A surface methionine, just beyond a pair of closely spaced cysteines, lay in the middle of the binding site on the target, an archaeal thiol:disulfide interchange protein DsbD (possibly a single domain of it). The binder was a 70-residue miniprotein that met this site with two helices. All structures and binding outcomes described here were computed, not measured.

Target sequence: MAGKESEMELTGEEFNEIINNSHKLVVVDFFAEWCMPCLMISPIIEELAETMKEVKFVKLNVDDNSDLAEKYRVSNIPCLIIFKSGKEASRIVGAHSAEAIEVKIQEQLKN

Starting binder sequence: DEEERLEELRRRFRRAVIRNFDRLIAEGMESERGRLLYFALYYFYRYNKDRRDEEARRILYALAEEIFEQ

This is the structural model for those sequences.
């Protein structure tokens, strides 16, 4: 169990289900396979997922889900969108350290 | 057993990326180490999507030798 990938890649249908039904804060990592900074964020998210069990971390490939990328106006990747109760609460654009990302997530957990 | 070895290797790569994050973002693909780590991350992504990907598994071990034996 400890070796399992913590950041599940969602289909568009799974995204809608998770966003609308999760009791936890949901952090969605919008990425593409050609995006080196996006792939470098993934290990950071895996580390955070191990310590922040009250948060659900998932990822969405923008090349496979251009409709969702457009809906949420994701024009620069990597982009992390923090969802609270099915609504966007905050977003983080660009590659950032684990500490910077954790601070943003903790701010949303406090609200 | 083989899956356990790969998961341990993923954790080693994860620690390497986190430990060197700011430098790797600044250097990107312009350094050899940055390129090797990027390819490792890409092939871990590919292996996670298809655990039967023998090429990805073989390449991950080759990249580990290059990155950690230097």
């Amino acid at each position: 169990m400890a070796g399992k990938e913590s950041e599940m890649e969602l289909t568009g249908e799974e995204f809608n289900e998770i966003i609308n039904n999760s009791h936890k804060l949901v952090v969605v990592d919008f990425f593409a396979e050609w995006c080196m900074p996006c792939l470098m964020i993934s290990p950071i998210i895996e580390e955070l997922a191990e310590t922040m069990k009250e948060v659900k971390f998932v990822k969405l490939n923008v090349d496979d889900n251009s409709d969702l990328a457009e809906k949420y106006r994701v024009s620069n990747i990597p982009c992390l969108i923090i969802f609270k109760s099915g609504k966007e609460a905050s977003r983080i654009v660009g590659a950032h350290s684990a500490e910077a990302i954790e601070v943003k997530i903790q701010e949303q957990l406090k609200n | 057993d083989e899956e356990e070895r790969l998961e341990e290797l993923r954790r080693r790569f994860r620690r390497a990326v986190i430990r060197n994050f700011d430098r790797l973002i600044a250097e990107g693909m312009e350094s050899e180490r940055g390129r090797l780590l990027y390819f490792a991350l890409y092939y871990f992504y590919r292996y996670n999507k298809d655990r039967r990907d023998e090429e990805a598994r073989r390449i991950l071990y080759a990249l580990a030798e290059e990155i950690f034996e230097q």

The first variant carried I25M in binder helix 1, where isoleucine had packed against target P37, M40 and A95. The change was predicted to be neutral and was not kept. Methionine still reached M40 and A95 but not P37, suggesting that either nonpolar side chain could serve here.

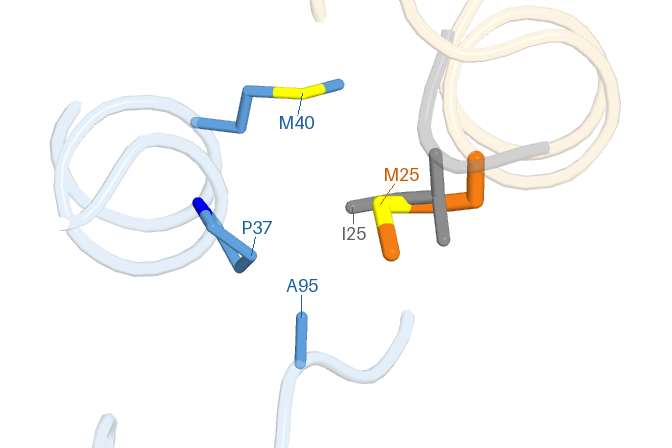
Binder I25M beside target P37, M40 and A95, with the old side chain gray, the new one orange and target residues blue. Each close-up shows one of several predicted models, with close polar atoms joined by dashes; the text goes by what most predictions agree on, which may be fewer bonds.

The next variant combined R10M, V17Y, F21N and Y45R. In helix 1, binder R10 had formed a salt bridge with target E46, V17 had touched target P43, and F21 had nestled among target M40, I41, I44, A95, H96 and S97. In helix 2, Y45 had hydrogen-bonded to target E9 and E33. Binding was predicted to weaken greatly, and the binder could not be placed reliably. A polar amide facing a largely nonpolar patch was one plausible cause among several.

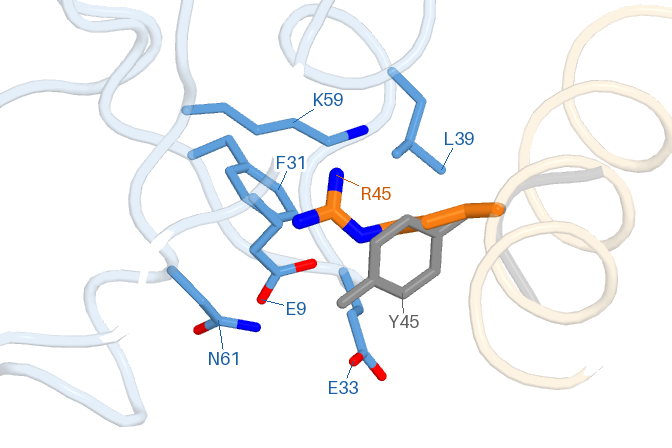
Y45R laid onto the earlier pose, near target E9, F31, E33 and K59.

E7R, R11W, Y38R and L41R came together. Binder E7 had only grazed target K4, and R11 had no steady partner. On helix 2, Y38 had lain against target M36 and L39, and L41 against target L39, M40 and P43. This set was predicted to be strongly deleterious, leaving no dependable model of the complex. The arginines at 38 and 41 may have brought charge to a surface unable to compensate for it.

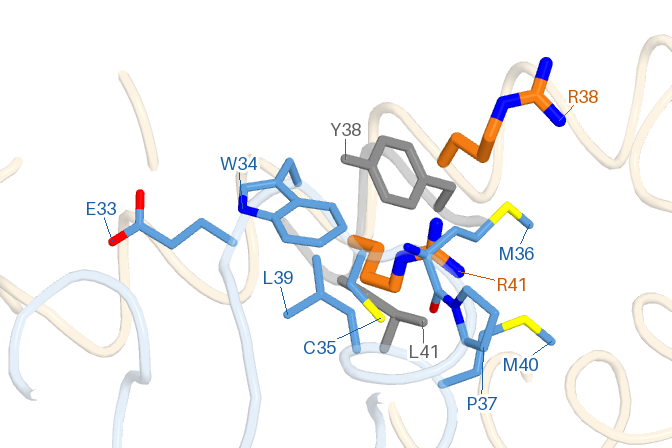
L41R and Y38R laid onto the earlier pose, with target E33, M36, L39 and M40.

R14M was paired with F21L, which replaced the ring seated by target M40 and I44. Binder R14, in helix 1, had rested on target P43 and formed salt bridges with target E46, E47 and E50. The pair was predicted to weaken binding. M14 touched target P43 and E46 without any charge pairing, and L21 reached only target M40 and I44. Either loss could have been responsible.

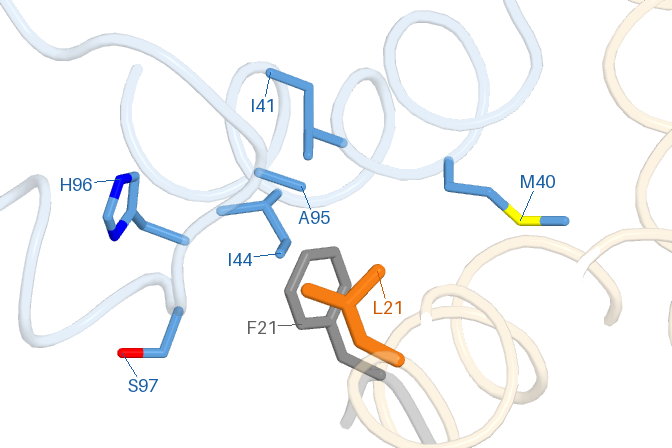
F21L among target M40, I41, I44, A95, H96 and S97.

Y45S alone replaced the tyrosine that had covered target F31 and E33 while hydrogen-bonding to target E9 and E33. It was predicted to be deleterious. Serine merely brushed target L39; although it retained a hydroxyl, it was probably too short to reach the glutamates or replace the ring's packing.

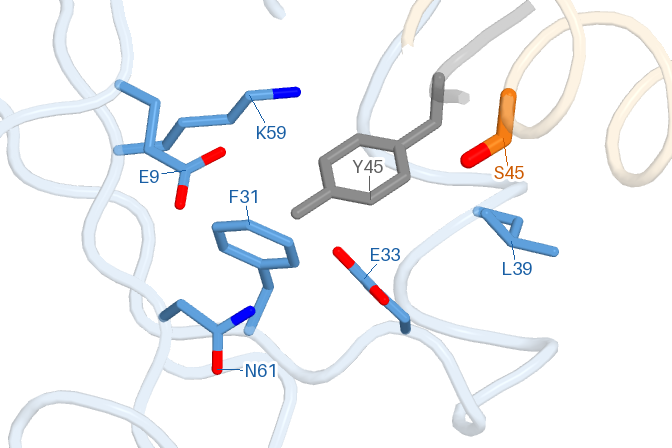
Y45S with target E9, F31, E33 and L39.

Another variant joined I18L, F21N, M29E and Y45F. Besides the two aromatic positions, it altered I18 in helix 1, which had contacted target I44 and E47, and the loop residue M29, which had contacted target M36. Predicted binding weakened sharply, and no trustworthy arrangement emerged. Added polarity at 21 and 29, or the missing hydroxyl at 45, could each have contributed.

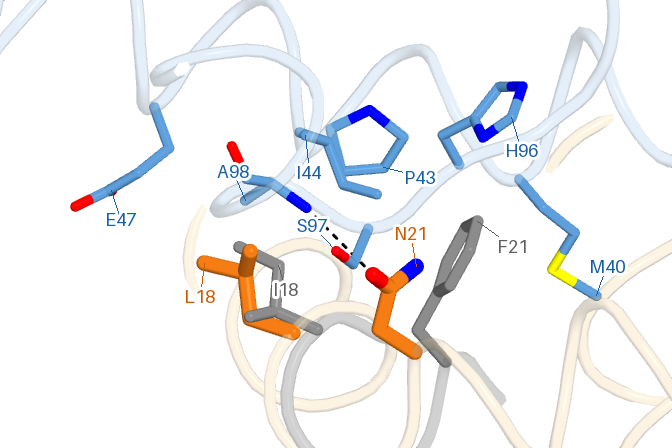
F21N and I18L near target M40, P43, I44 and E47.

R14D, F21K, I25M and Y42L replaced the binder arginine facing the target's glutamates, two residues resting on target M40, and a helix 2 tyrosine touching target L39. The combination was predicted to be highly deleterious, and the binder's position became uncertain. Aspartate may have been repelled by target E46, E47 and E50, while lysine would have been costly to bury at 21.

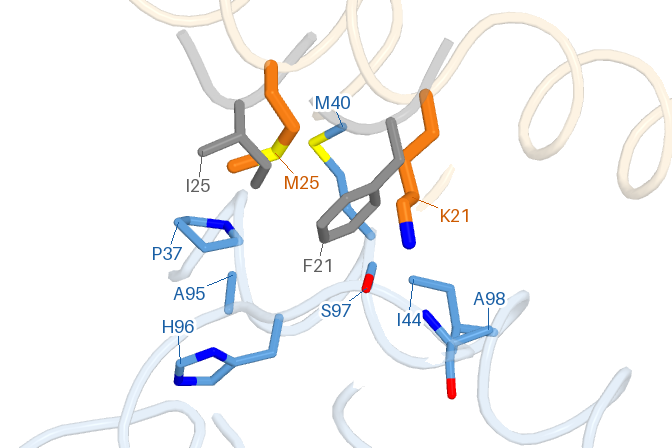
F21K and I25M laid onto the earlier pose, with target P37, M40, I44 and A95.

F21G and L41F removed the ring beside target M40 and I44 and enlarged the leucine that had spanned target L39, M40 and P43. Together they were predicted to weaken binding. The binder shifted: G21 only skimmed target S97, F41 contacted just target P43, and I25 picked up target H96. The new ring apparently did not make up for the lost one.

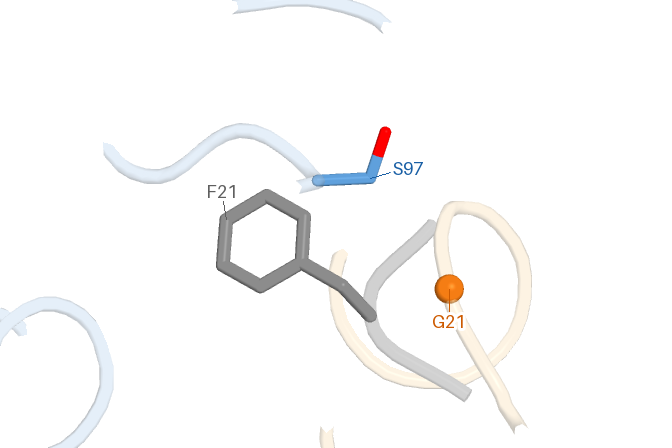
F21G near target S97, with the old binder laid onto the new pose.

Y38L exchanged a tyrosine that had packed against target M36 and L39 and hydrogen-bonded to the backbone of target E33. The prediction was for weaker binding. Leucine touched target M36 and M40 but could form no such bond, and binder L41 lost its contact with M40. Nonpolar bulk alone seemed insufficient at this position.

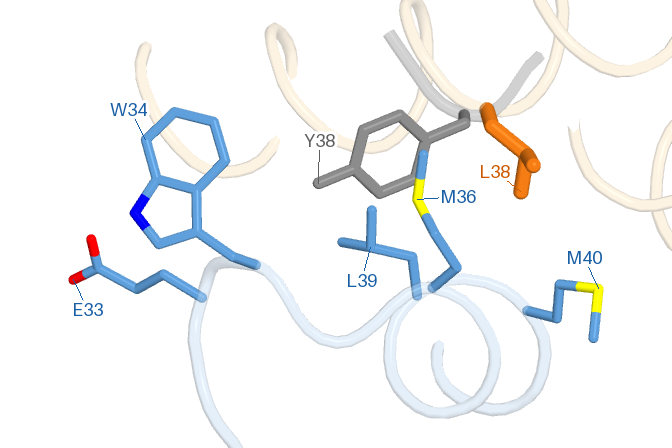
Y38L with target E33, W34, M36, L39 and M40.

The starting sequence, still the best design so far, next received I25M, G34T, L37Y and N48R. Binder I25 had touched target P37, M40 and A95; in helix 2, G34 had scarcely reached target M36, and L37 and N48 had no steady contacts. The variant was predicted to strengthen binding, and all four changes were carried forward. M25 packed against target M36 and M40, T34 against M36 and Y37 against M40, while R48 formed a salt bridge with target E46. Some contacts elsewhere lapsed, including the hydrogen bond from binder Y45 to target E9. Fuller coverage of the methionines and the new charge pair may both have helped, but no single change could be credited.

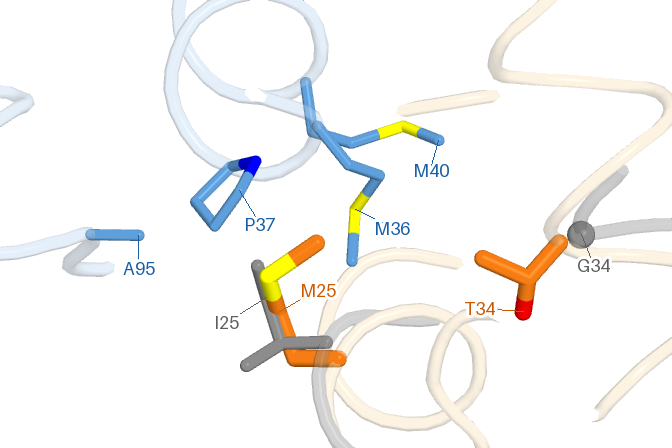
I25M and G34T beside target M36, P37, M40 and A95.

V17L and F21T were made on this new background, where binder V17 had touched target M40 and P43, and F21 target M40, I41, I44, A95 and H96. They were predicted to weaken binding severely, with no well-defined complex. Small, polar threonine was probably a poor substitute for the ring, although crowding by L17 could not be excluded.

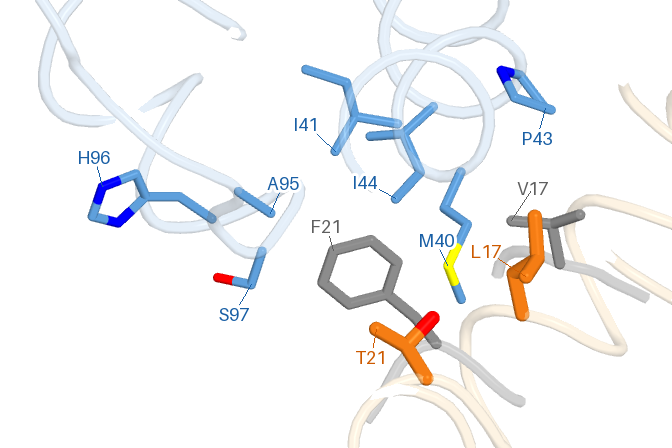
F21T and V17L with target M40, I41, P43 and I44.

F44L altered a helix 2 residue that had made no lasting contact with the target. It was predicted to be beneficial and was retained. Leucine had no steady target partner either, yet binder F21 regained target S97, and Y45 recovered its hydrogen bond to target E9 while leaving target S42. The effect may have been indirect, through the binder's own packing; contacts at 44 did not explain it.

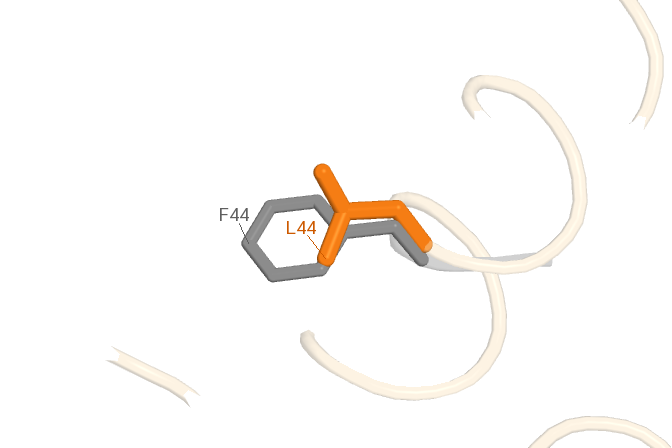
F44L, with no target residue close enough to be drawn.

R14F, Y37I, Y45E and R51Y followed. Binder R14 had paired with target E47 and E50, Y37 had touched target M40, and Y45 had engaged target E9, F31 and E33; R51, in a loop, had no steady partner. The variant was predicted to be strongly deleterious. F14 touched target P43 and E46 without salt bridges, I37 hardly reached target M40, and binder R48 lost target E46. E45 paired with target K59 but sat close to target E9, so repulsion may have compounded the lost packing.

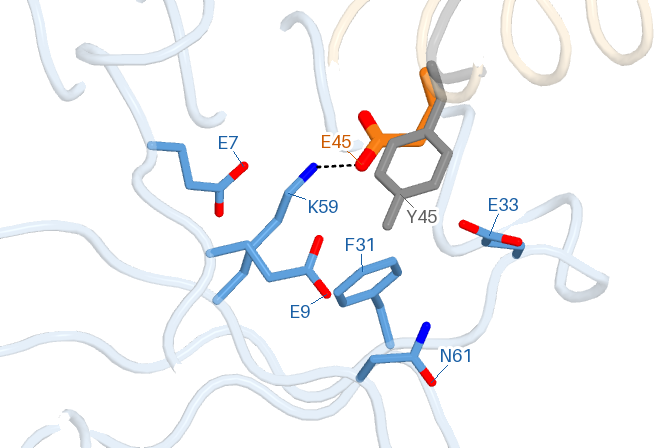
Y45E with target E9, F31, E33 and K59.

R10N and R14N replaced two helix 1 arginines that between them had formed salt bridges with target E46, E47 and E50. Binding was predicted to strengthen, making this the best design so far. Both asparagines hydrogen-bonded to target E46, and N14 still rested on target P43. Binder I18 gained target P43 and I44, although F21 lost target S97 and Y37 lost target M40. Shorter side chains may have let the helix settle closer, and exposed salt bridges often contribute little because water competes for the charges.

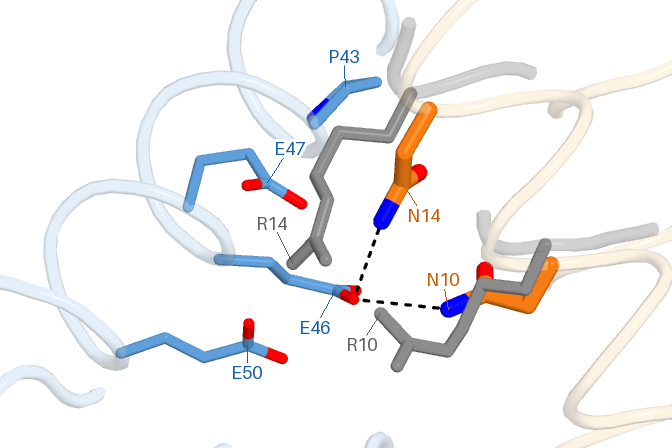
R14N and R10N facing target P43, E46, E47 and E50.

N14F and Y42H changed the asparagine at target P43 and E46 and a tyrosine that by then lay against target E33. This pair was predicted to be deleterious. F14 packed against P43 and E46 without a hydrogen bond, and H42 only grazed target E33 and L39. Binder N10 and Y38 also lost their hydrogen bonds to the target, so the loss of polar contacts was a likely cause.

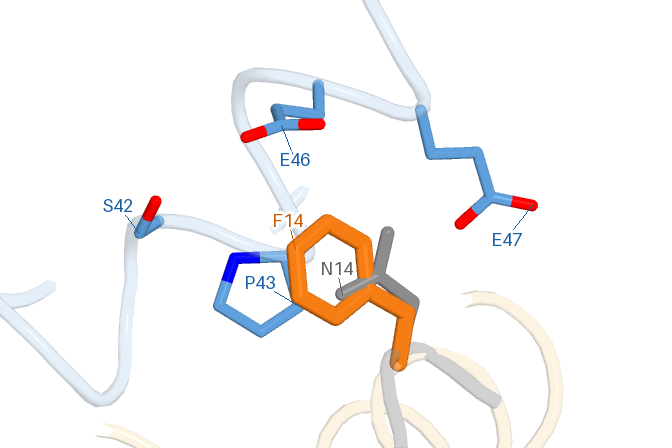
N14F with target S42, P43, E46 and E47.

F21N was then tested alone, replacing the ring held among target M40, I41, I44 and H96. It was predicted to weaken binding greatly, and the binder no longer docked convincingly. Because the change was isolated, it supported the inference that this patch favored a large nonpolar side chain.

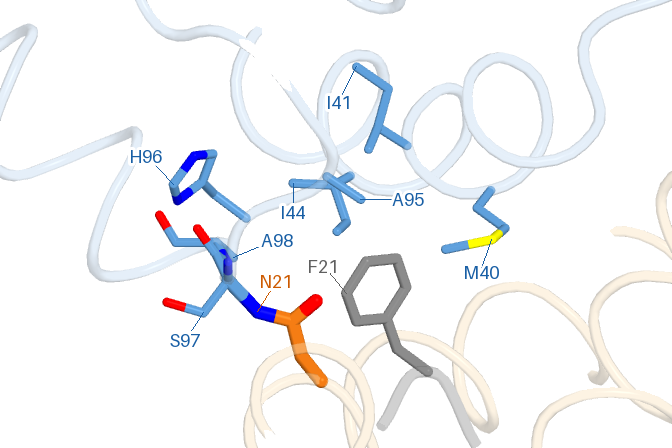
F21N among target M40, I41, I44 and H96.

F21E, L24D, M25I and Y45V altered three helix 1 residues that had surrounded target M40, along with the tyrosine contacting target E5, E9, F31 and E33. A large weakening of binding was predicted, with no reliable placement of the binder. Carboxylates against the nonpolar patch and the loss of both rings were plausible, though inseparable, causes.

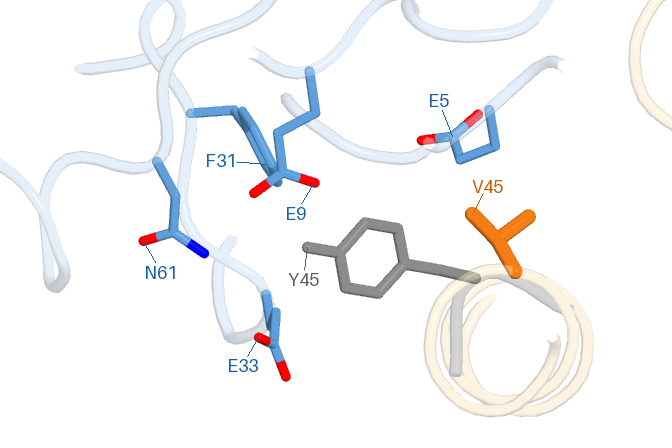
Y45V laid onto the earlier pose, with target E5, E9, F31 and E33.

The best design overall carried R10N, R14N, I25M, G34T, L37Y, F44L and N48R. It was predicted to bind far better than the starting design, and its interface was modelled with confidence.

Final binder sequence: DEEERLEELNRRFNRAVIRNFDRLMAEGMESERTRLYYFALYYLYRYRKDRRDEEARRILYALAEEIFEQ

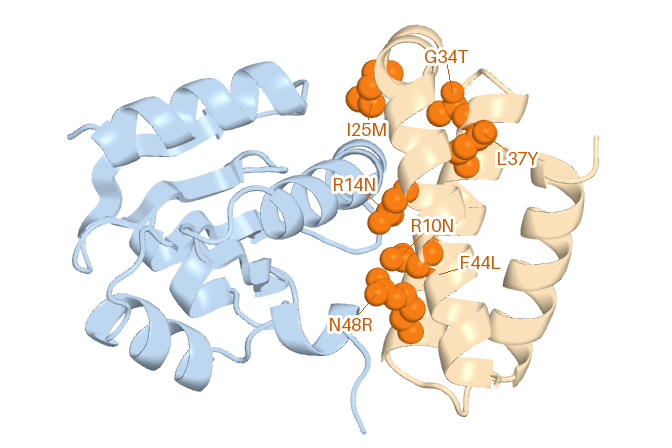
The final complex, with the target pale blue, the binder pale orange and side chains that differ from the start as orange spheres.

Taken together, the predictions favored a binder that covered target M36, L39, M40, P43 and I44 with nonpolar side chains and met the surrounding glutamates with polar ones. Single changes gave the clearest support to three aromatic binder residues: phenylalanine at 21 against target M40 and I44, tyrosine at 38 reaching the backbone of target E33, and tyrosine at 45 spanning target F31 and E9. Leucine was also preferred to phenylalanine at binder position 44, outside the direct contacts. Binder V17, I18, L24, M29 and L41 completed the nonpolar face, with isoleucine or methionine at 25. Asparagines at 10 and 14, threonine at 34, tyrosine at 37 and arginine at 48 were favored only as parts of combined changes. The predictions argued against small, polar or charged residues at 21 and against shortening the tyrosines at 38 and 45. With less certainty, they also disfavored charges on the nonpolar face and acidic side chains beside the target's glutamates.